Mutations in a nanobody designed against a Bacillota glutaredoxin

The target is a glutaredoxin from Bacillota, and the sequence used here may represent one domain of the protein. The nanobody (VHH) is modelled against a site made up of a helix, the loop before it and the strand after it.

Target sequence: MKGDVFMQIKIIGSHQCPDTLYALHVLAEKGYEVDFVDILGSHAGLKEYLTLRETDALYKDICGTQRLGIPCMILEDGTKTLSLKDCLK

Starting nanobody sequence: EVQLVESGGGLVQPGRSLTLSCAASGFTVSNAFLGWYRQAPGKQRELVAAILRGVTAYADSVKGRFTISRDNAKNSIYLQMNSLRPEDTALYYCARLEQMPGSRFEHYWGQGTQVTVSS

All structures are computed, and each statement about binding is a prediction drawn from a modelled interface, with nothing measured. Residues are numbered sequentially along each chain, not by an antibody scheme. Each design is compared with the parent sequence, meaning the best one so far.

At the start, nanobody residues Phe33, Ala50, Leu52, Val55 and Ala57 gather around target Pro18, Leu21 and Tyr22, while CDR3 covers target Leu24, Ala28 and the adjoining strand. The framework also takes part. Its Leu47 lies against the helix, Tyr37 and Gln44 form hydrogen bonds with target His25 and Lys30, respectively, and Arg45 makes a salt bridge with target Glu29.

The first design changes Arg104 to Tyr in CDR3, where the arginine rests against target Glu33. It is a poorer predicted binder and is set aside. The tyrosine finds no steady contact, and the nanobody adopts a different pose. A flexible, positively charged side chain probably suits the acidic neighbour better than an aromatic ring does.

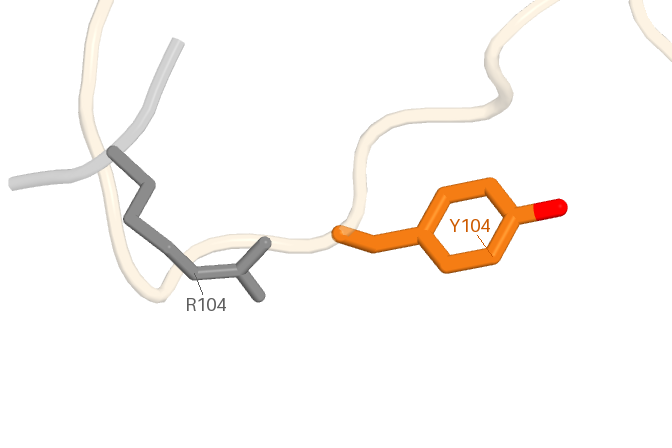
Arg104 to Tyr is shown with the old binder laid onto the new pose, the old side chain gray and the new one orange; target residues, blue in other close-ups, are too distant to be drawn. Here and below, any dashes link polar atoms that lie close in one sampled model; a bond that most other predictions lack is treated as absent in the text.

Phe105 to Lys replaces a CDR3 ring that touches target Leu24, Ala28 and Val34. This design is expected to be a much weaker binder. It cannot be placed reliably on the target, so its contacts are unknown. The likely cause is that a charged amine is a poor substitute for a ring on the nonpolar patch between helix and strand.

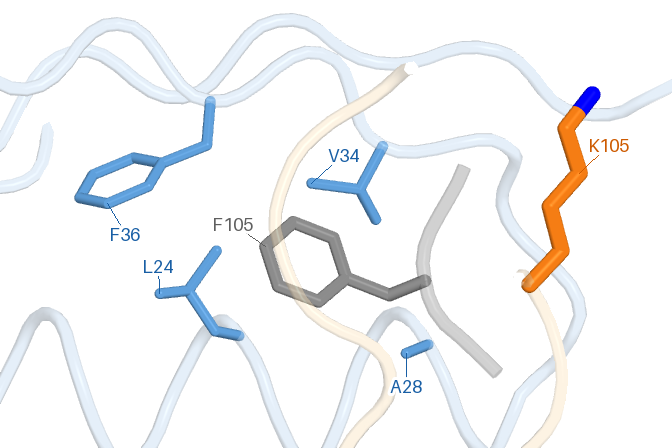
Phe105 to Lys is laid onto the earlier pose, beside target Leu24, Ala28, Val34 and Phe36.

Leu34 to Met in CDR1 is combined with Ser103 to Gly in CDR3. The leucine only grazes target His25, and the serine lies against target Asp35. The pair is expected to enhance affinity, and this design becomes the parent sequence. Met34 remains at the fringe of His25, while Gly103 gives up Asp35 and just brushes target Val34. These contacts do not explain the gain. Glycine may let the loop settle more comfortably, but neither mutation can be credited alone.

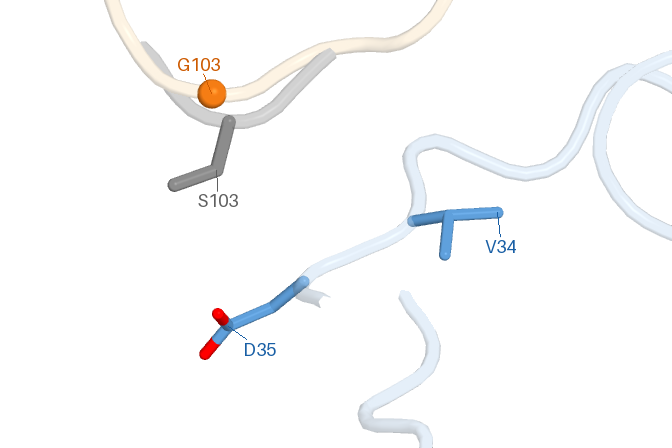
Ser103 to Gly is shown with target Val34 and Asp35.

Arg104 to Met and His107 to Arg are made together in CDR3. In the new parent, Arg104 touches target Phe6 and Glu33, and His107 touches target Ala28 and Glu29. The result is far inferior by the score. The pose shifts, Met104 keeps only Glu33, and Arg107 forms a hydrogen bond to the Ala28 backbone but leaves Glu29. Loss of the charge beside Glu33 or of the contact with Glu29 could be responsible.

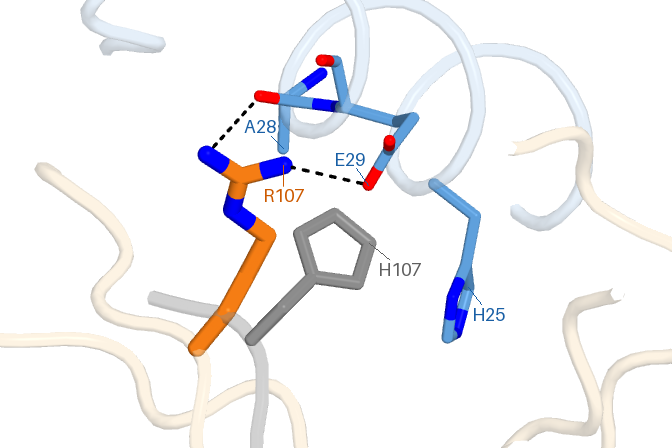
His107 to Arg appears with target His25, Ala28 and Glu29.

Leu97 to Gly removes a CDR3 side chain that sits against target Leu24 and His25. The mutation is expected to hurt considerably. Gly97 hardly reaches His25, although nanobody Gln99 gains contact and a hydrogen bond with target Phe36, and nanobody Phe105 gains a backbone hydrogen bond with target Val34. These additions along the strand apparently cannot make up for the lost nonpolar cover over the helix.

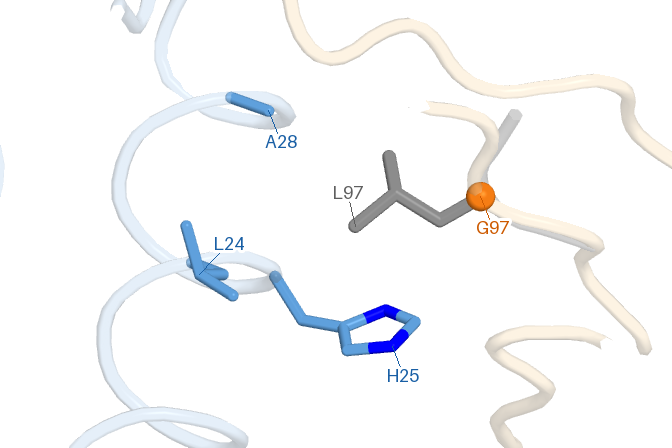
Leu97 to Gly is shown against target Leu24, His25 and Ala28.

Another design pairs Phe33 to Glu in CDR1 with Ala57 to Tyr in CDR2. The phenylalanine contacts target Leu21 and Leu24, and the alanine contacts target Pro18 and Tyr22. A much weaker binder is expected. Both new side chains form hydrogen bonds with target His25, and Tyr57 also touches Pro18, Leu21 and Tyr22. However, position 33 leaves the leucines, nanobody Ala50 loses its contacts, and nanobody Trp109 parts from target Glu29. The acid may uncover nonpolar surface, or the tyrosine may wedge the partners apart.

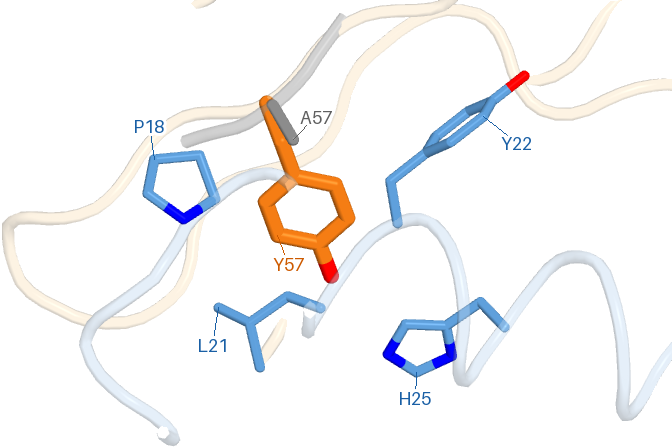
Ala57 to Tyr is drawn with target Pro18, Leu21, Tyr22 and His25.

Arg104 to Gly takes away the CDR3 side chain that meets target Phe6 and Glu33. It is expected to reduce affinity sharply. The nanobody moves to a different pose, in which Gly104 only skims target Asp19, Ile70, Pro71 and Leu82. Since tyrosine also changes the pose, the arginine probably helps to hold CDR3 in register with the strand.

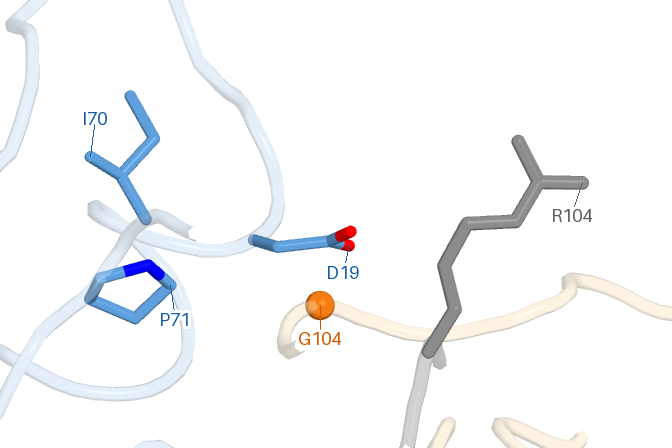
Arg104 to Gly is shown near target Asp19, Ile70 and Pro71, with the old binder laid onto the new pose.

Ala50 to Ile enlarges a CDR2 residue whose methyl group touches target Leu21 and His25. The design is a far poorer predicted binder, and no dependable arrangement of the complex emerges. The alanine seems to fill the available space already, so a branched side chain would push the helix away.

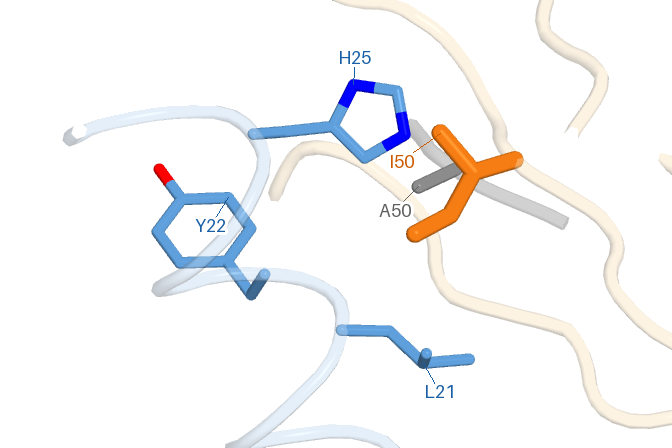
Ala50 to Ile appears beside target Leu21, Tyr22 and His25.

Val55 to Trp alters CDR2 where it meets target Gln16 and Pro18, at the start of the helix. By the score, this design is greatly inferior to the parent sequence. The tryptophan retains Gln16 but loses Pro18, and nanobody Ala50 loses target Leu21. The indole is probably too large to sit against the proline without disturbing neighbouring contacts.

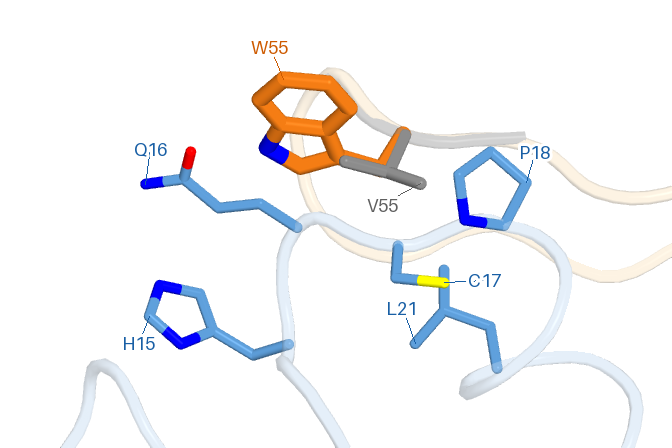
Val55 to Trp is shown with target His15, Gln16, Cys17, Pro18 and Leu21.

Phe105 to Leu is tested with His107 to Ser, both in CDR3. In the parent sequence, the phenylalanine touches target Leu24, Val34 and Phe36, and the histidine touches target Ala28 and Glu29. Together the mutations are expected to hurt severely. The placement of the nanobody becomes uncertain. Shrinking both side chains may leave too little surface to seat the loop, though their separate effects are unknown.

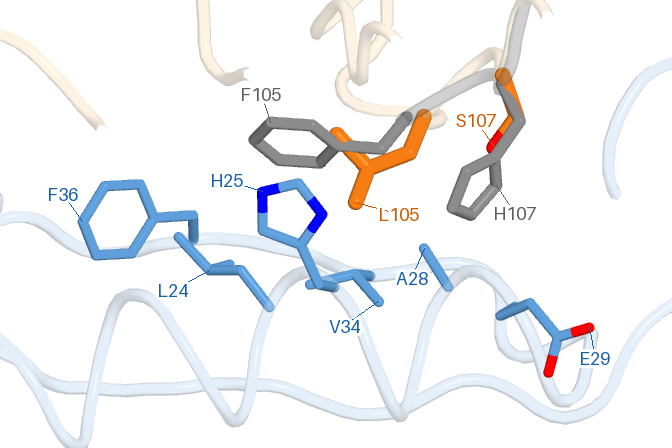
Phe105 to Leu and His107 to Ser are laid onto the earlier pose, near target Leu24, Ala28, Glu29, Val34 and Phe36.

In CDR2, Arg53 to Thr accompanies Ala59 to Tyr. The original residues make only glancing contact, with target His15 and Tyr22, respectively. This design is expected to be a much weaker binder. Thr53 has no consistent partner, and Tyr59, despite its size, still only grazes Tyr22. Such small changes in contact do not account for so large a decline.

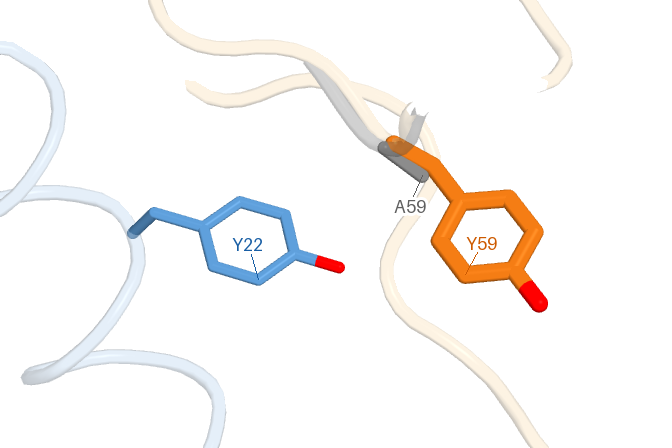
Ala59 to Tyr is drawn next to target Tyr22.

Gly35 to His in CDR1 and Gly103 to Ile in CDR3 add side chains where the nanobody lightly touches target His25 and Val34, respectively. The combination is a much poorer predicted binder, and its position on the target is unresolved. Either glycine may provide room or backbone freedom that a larger residue takes away.

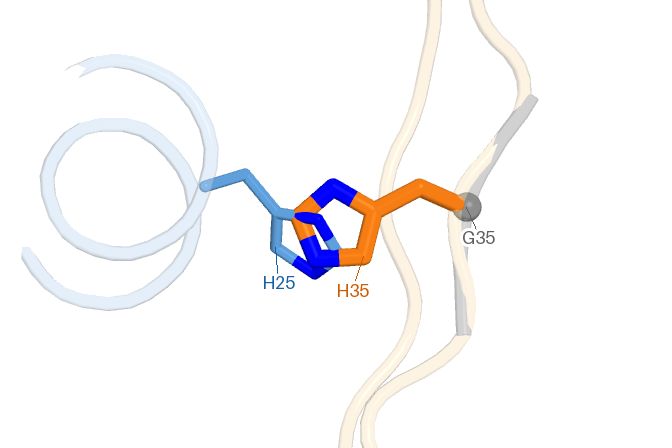
Gly35 to His is laid onto the earlier pose, beside target His25.

Ala59 to Tyr is next combined with Phe105 to Ile. The CDR2 alanine sits at the edge of target Tyr22, and the CDR3 phenylalanine lies on target Leu24, Val34 and Phe36. These mutations are expected to reduce affinity greatly. No reliable complex is obtained, as with the other replacements of Phe105. That pattern suggests a need for the aromatic ring, but Tyr59 also occurs in another rejected design and may share the blame.

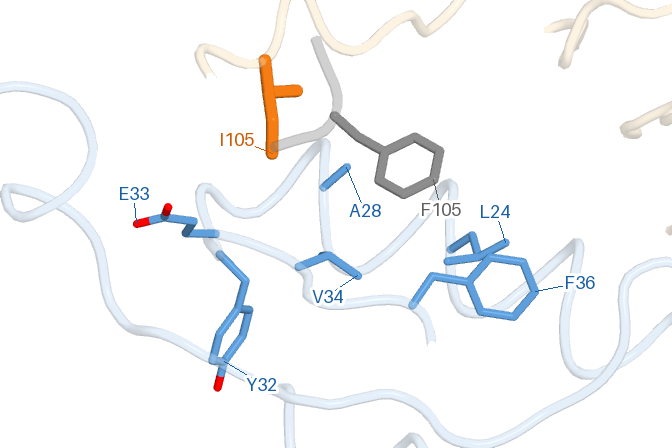
Phe105 to Ile is laid onto the earlier pose, among target residues including Leu24, Ala28, Val34 and Phe36.

His107 to Leu changes the CDR3 residue lying over target Ala28 and Glu29. The design is expected to be a stronger binder and is carried forward as the parent sequence. The leucine touches the same residues, so the gain presumably reflects a better fit. An aliphatic side chain may match the alanine methyl group and the methylene groups of the glutamate better than a polar imidazole does.

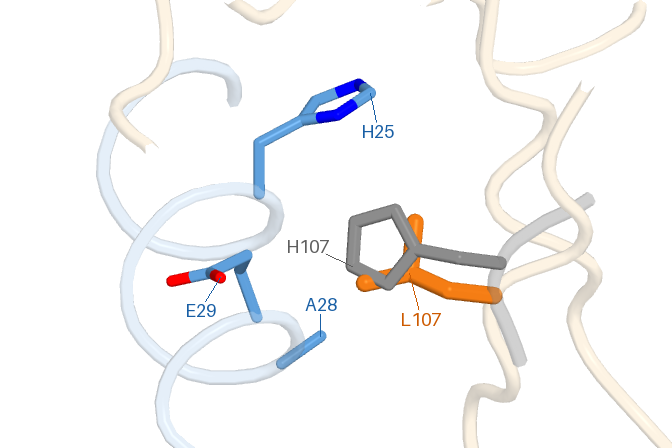
His107 to Leu is shown with target His25, Ala28 and Glu29.

Leu52 to Arg introduces a charge at a CDR2 position that contacts target His15 and Leu21. The design is comparable by the score, and the parent sequence is retained. Arg52 keeps Leu21 and loses His15, while nanobody Val55 gains contact with Leu21. The long hydrocarbon portion of arginine can plausibly stand in for leucine here.

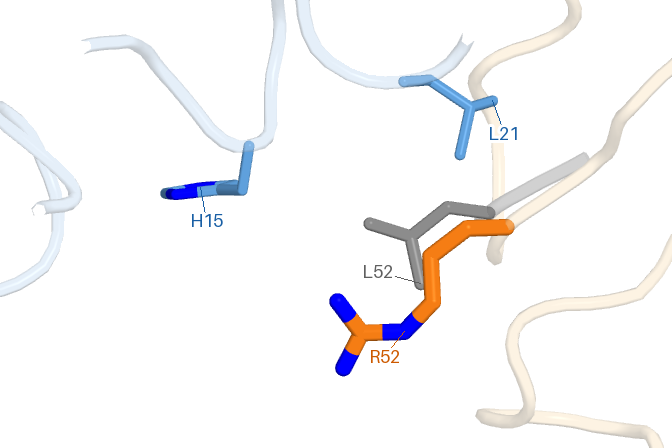
Leu52 to Arg appears with target His15 and Leu21.

Val55 to Ile lengthens the CDR2 side chain beside target Gln16 and Pro18 by one carbon. It is expected neither to help nor to hurt appreciably, so valine stays. Isoleucine keeps both contacts. Unlike tryptophan, it appears compact enough to preserve the fit against the proline, but it reaches no new partner.

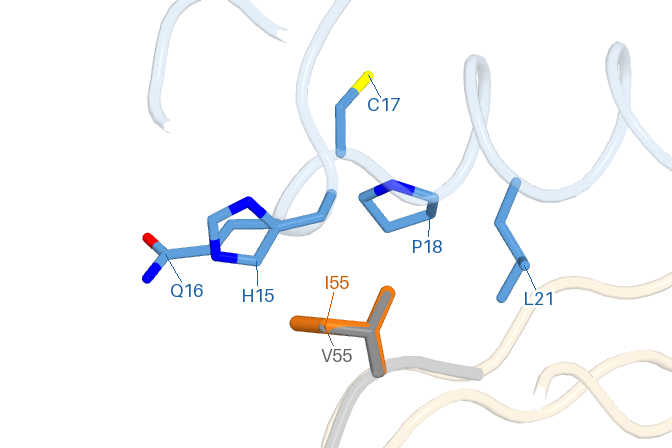
Val55 to Ile is drawn with target His15, Gln16, Cys17, Pro18 and Leu21.

Leu52 to Ile moves the branch point of the CDR2 side chain that touches target His15 and Leu21. This yields a poorer predicted binder. Ile52 holds Leu21 but not His15, and nanobody Ala57 picks up Leu21. Arginine also loses His15 without a penalty, so that loss alone is an unlikely explanation. Branching next to the backbone may instead fit this position less well.

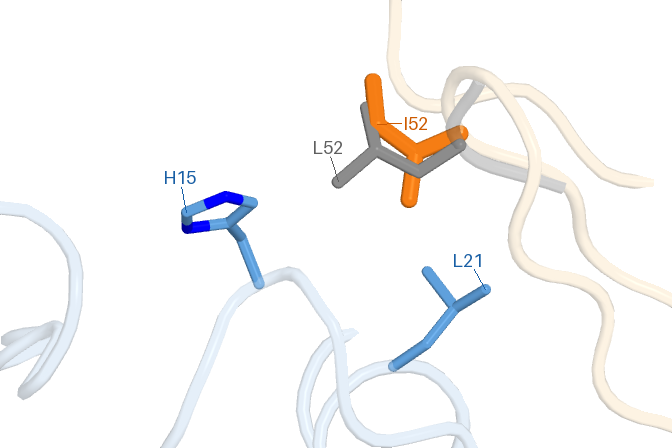
Leu52 to Ile is shown beside target His15 and Leu21.

The best design overall carries Leu34 to Met, Ser103 to Gly and His107 to Leu. It is expected to be a much stronger binder than the starting nanobody, and its interface is modelled with confidence.

Final nanobody sequence: EVQLVESGGGLVQPGRSLTLSCAASGFTVSNAFMGWYRQAPGKQRELVAAILRGVTAYADSVKGRFTISRDNAKNSIYLQMNSLRPEDTALYYCARLEQMPGGRFELYWGQGTQVTVSS

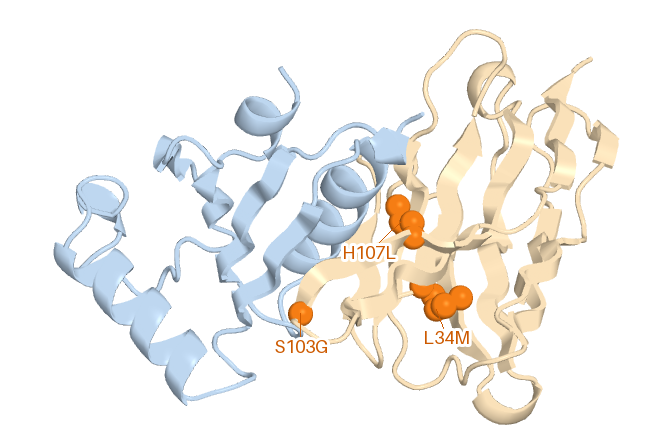
The whole final complex is shown with the target pale blue, the nanobody pale orange and the side chains that differ from the start as orange spheres.

The predictions favor a binder that covers the target helix with closely fitted nonpolar side chains. Nanobody Phe33, Leu52 and Leu97 cover target Leu21, Leu24 and His25 between them, the ring of Phe105 bridges target Leu24, Val34 and Phe36, and leucine at 107 suits target Ala28 and Glu29. Alanine is favored at nanobody position 50, and valine or isoleucine at 55. Small residues also persist at 35, 57, 59 and 103, although the evidence there comes only from paired mutations.

Around this core, the predictions favor nanobody Arg104, which forms a salt bridge with target Glu33 in the final model. The framework contacts of Tyr37, Gln44 and Arg45 with target His25, Lys30 and Glu29 are retained but untested. The changes to avoid are removing the large nonpolar side chains at nanobody positions 97 and 105, replacing Arg104, adding much bulk at 50 or 55, and placing isoleucine at 52. In these models, new hydrogen bonds do not compensate for lost nonpolar contact with the helix.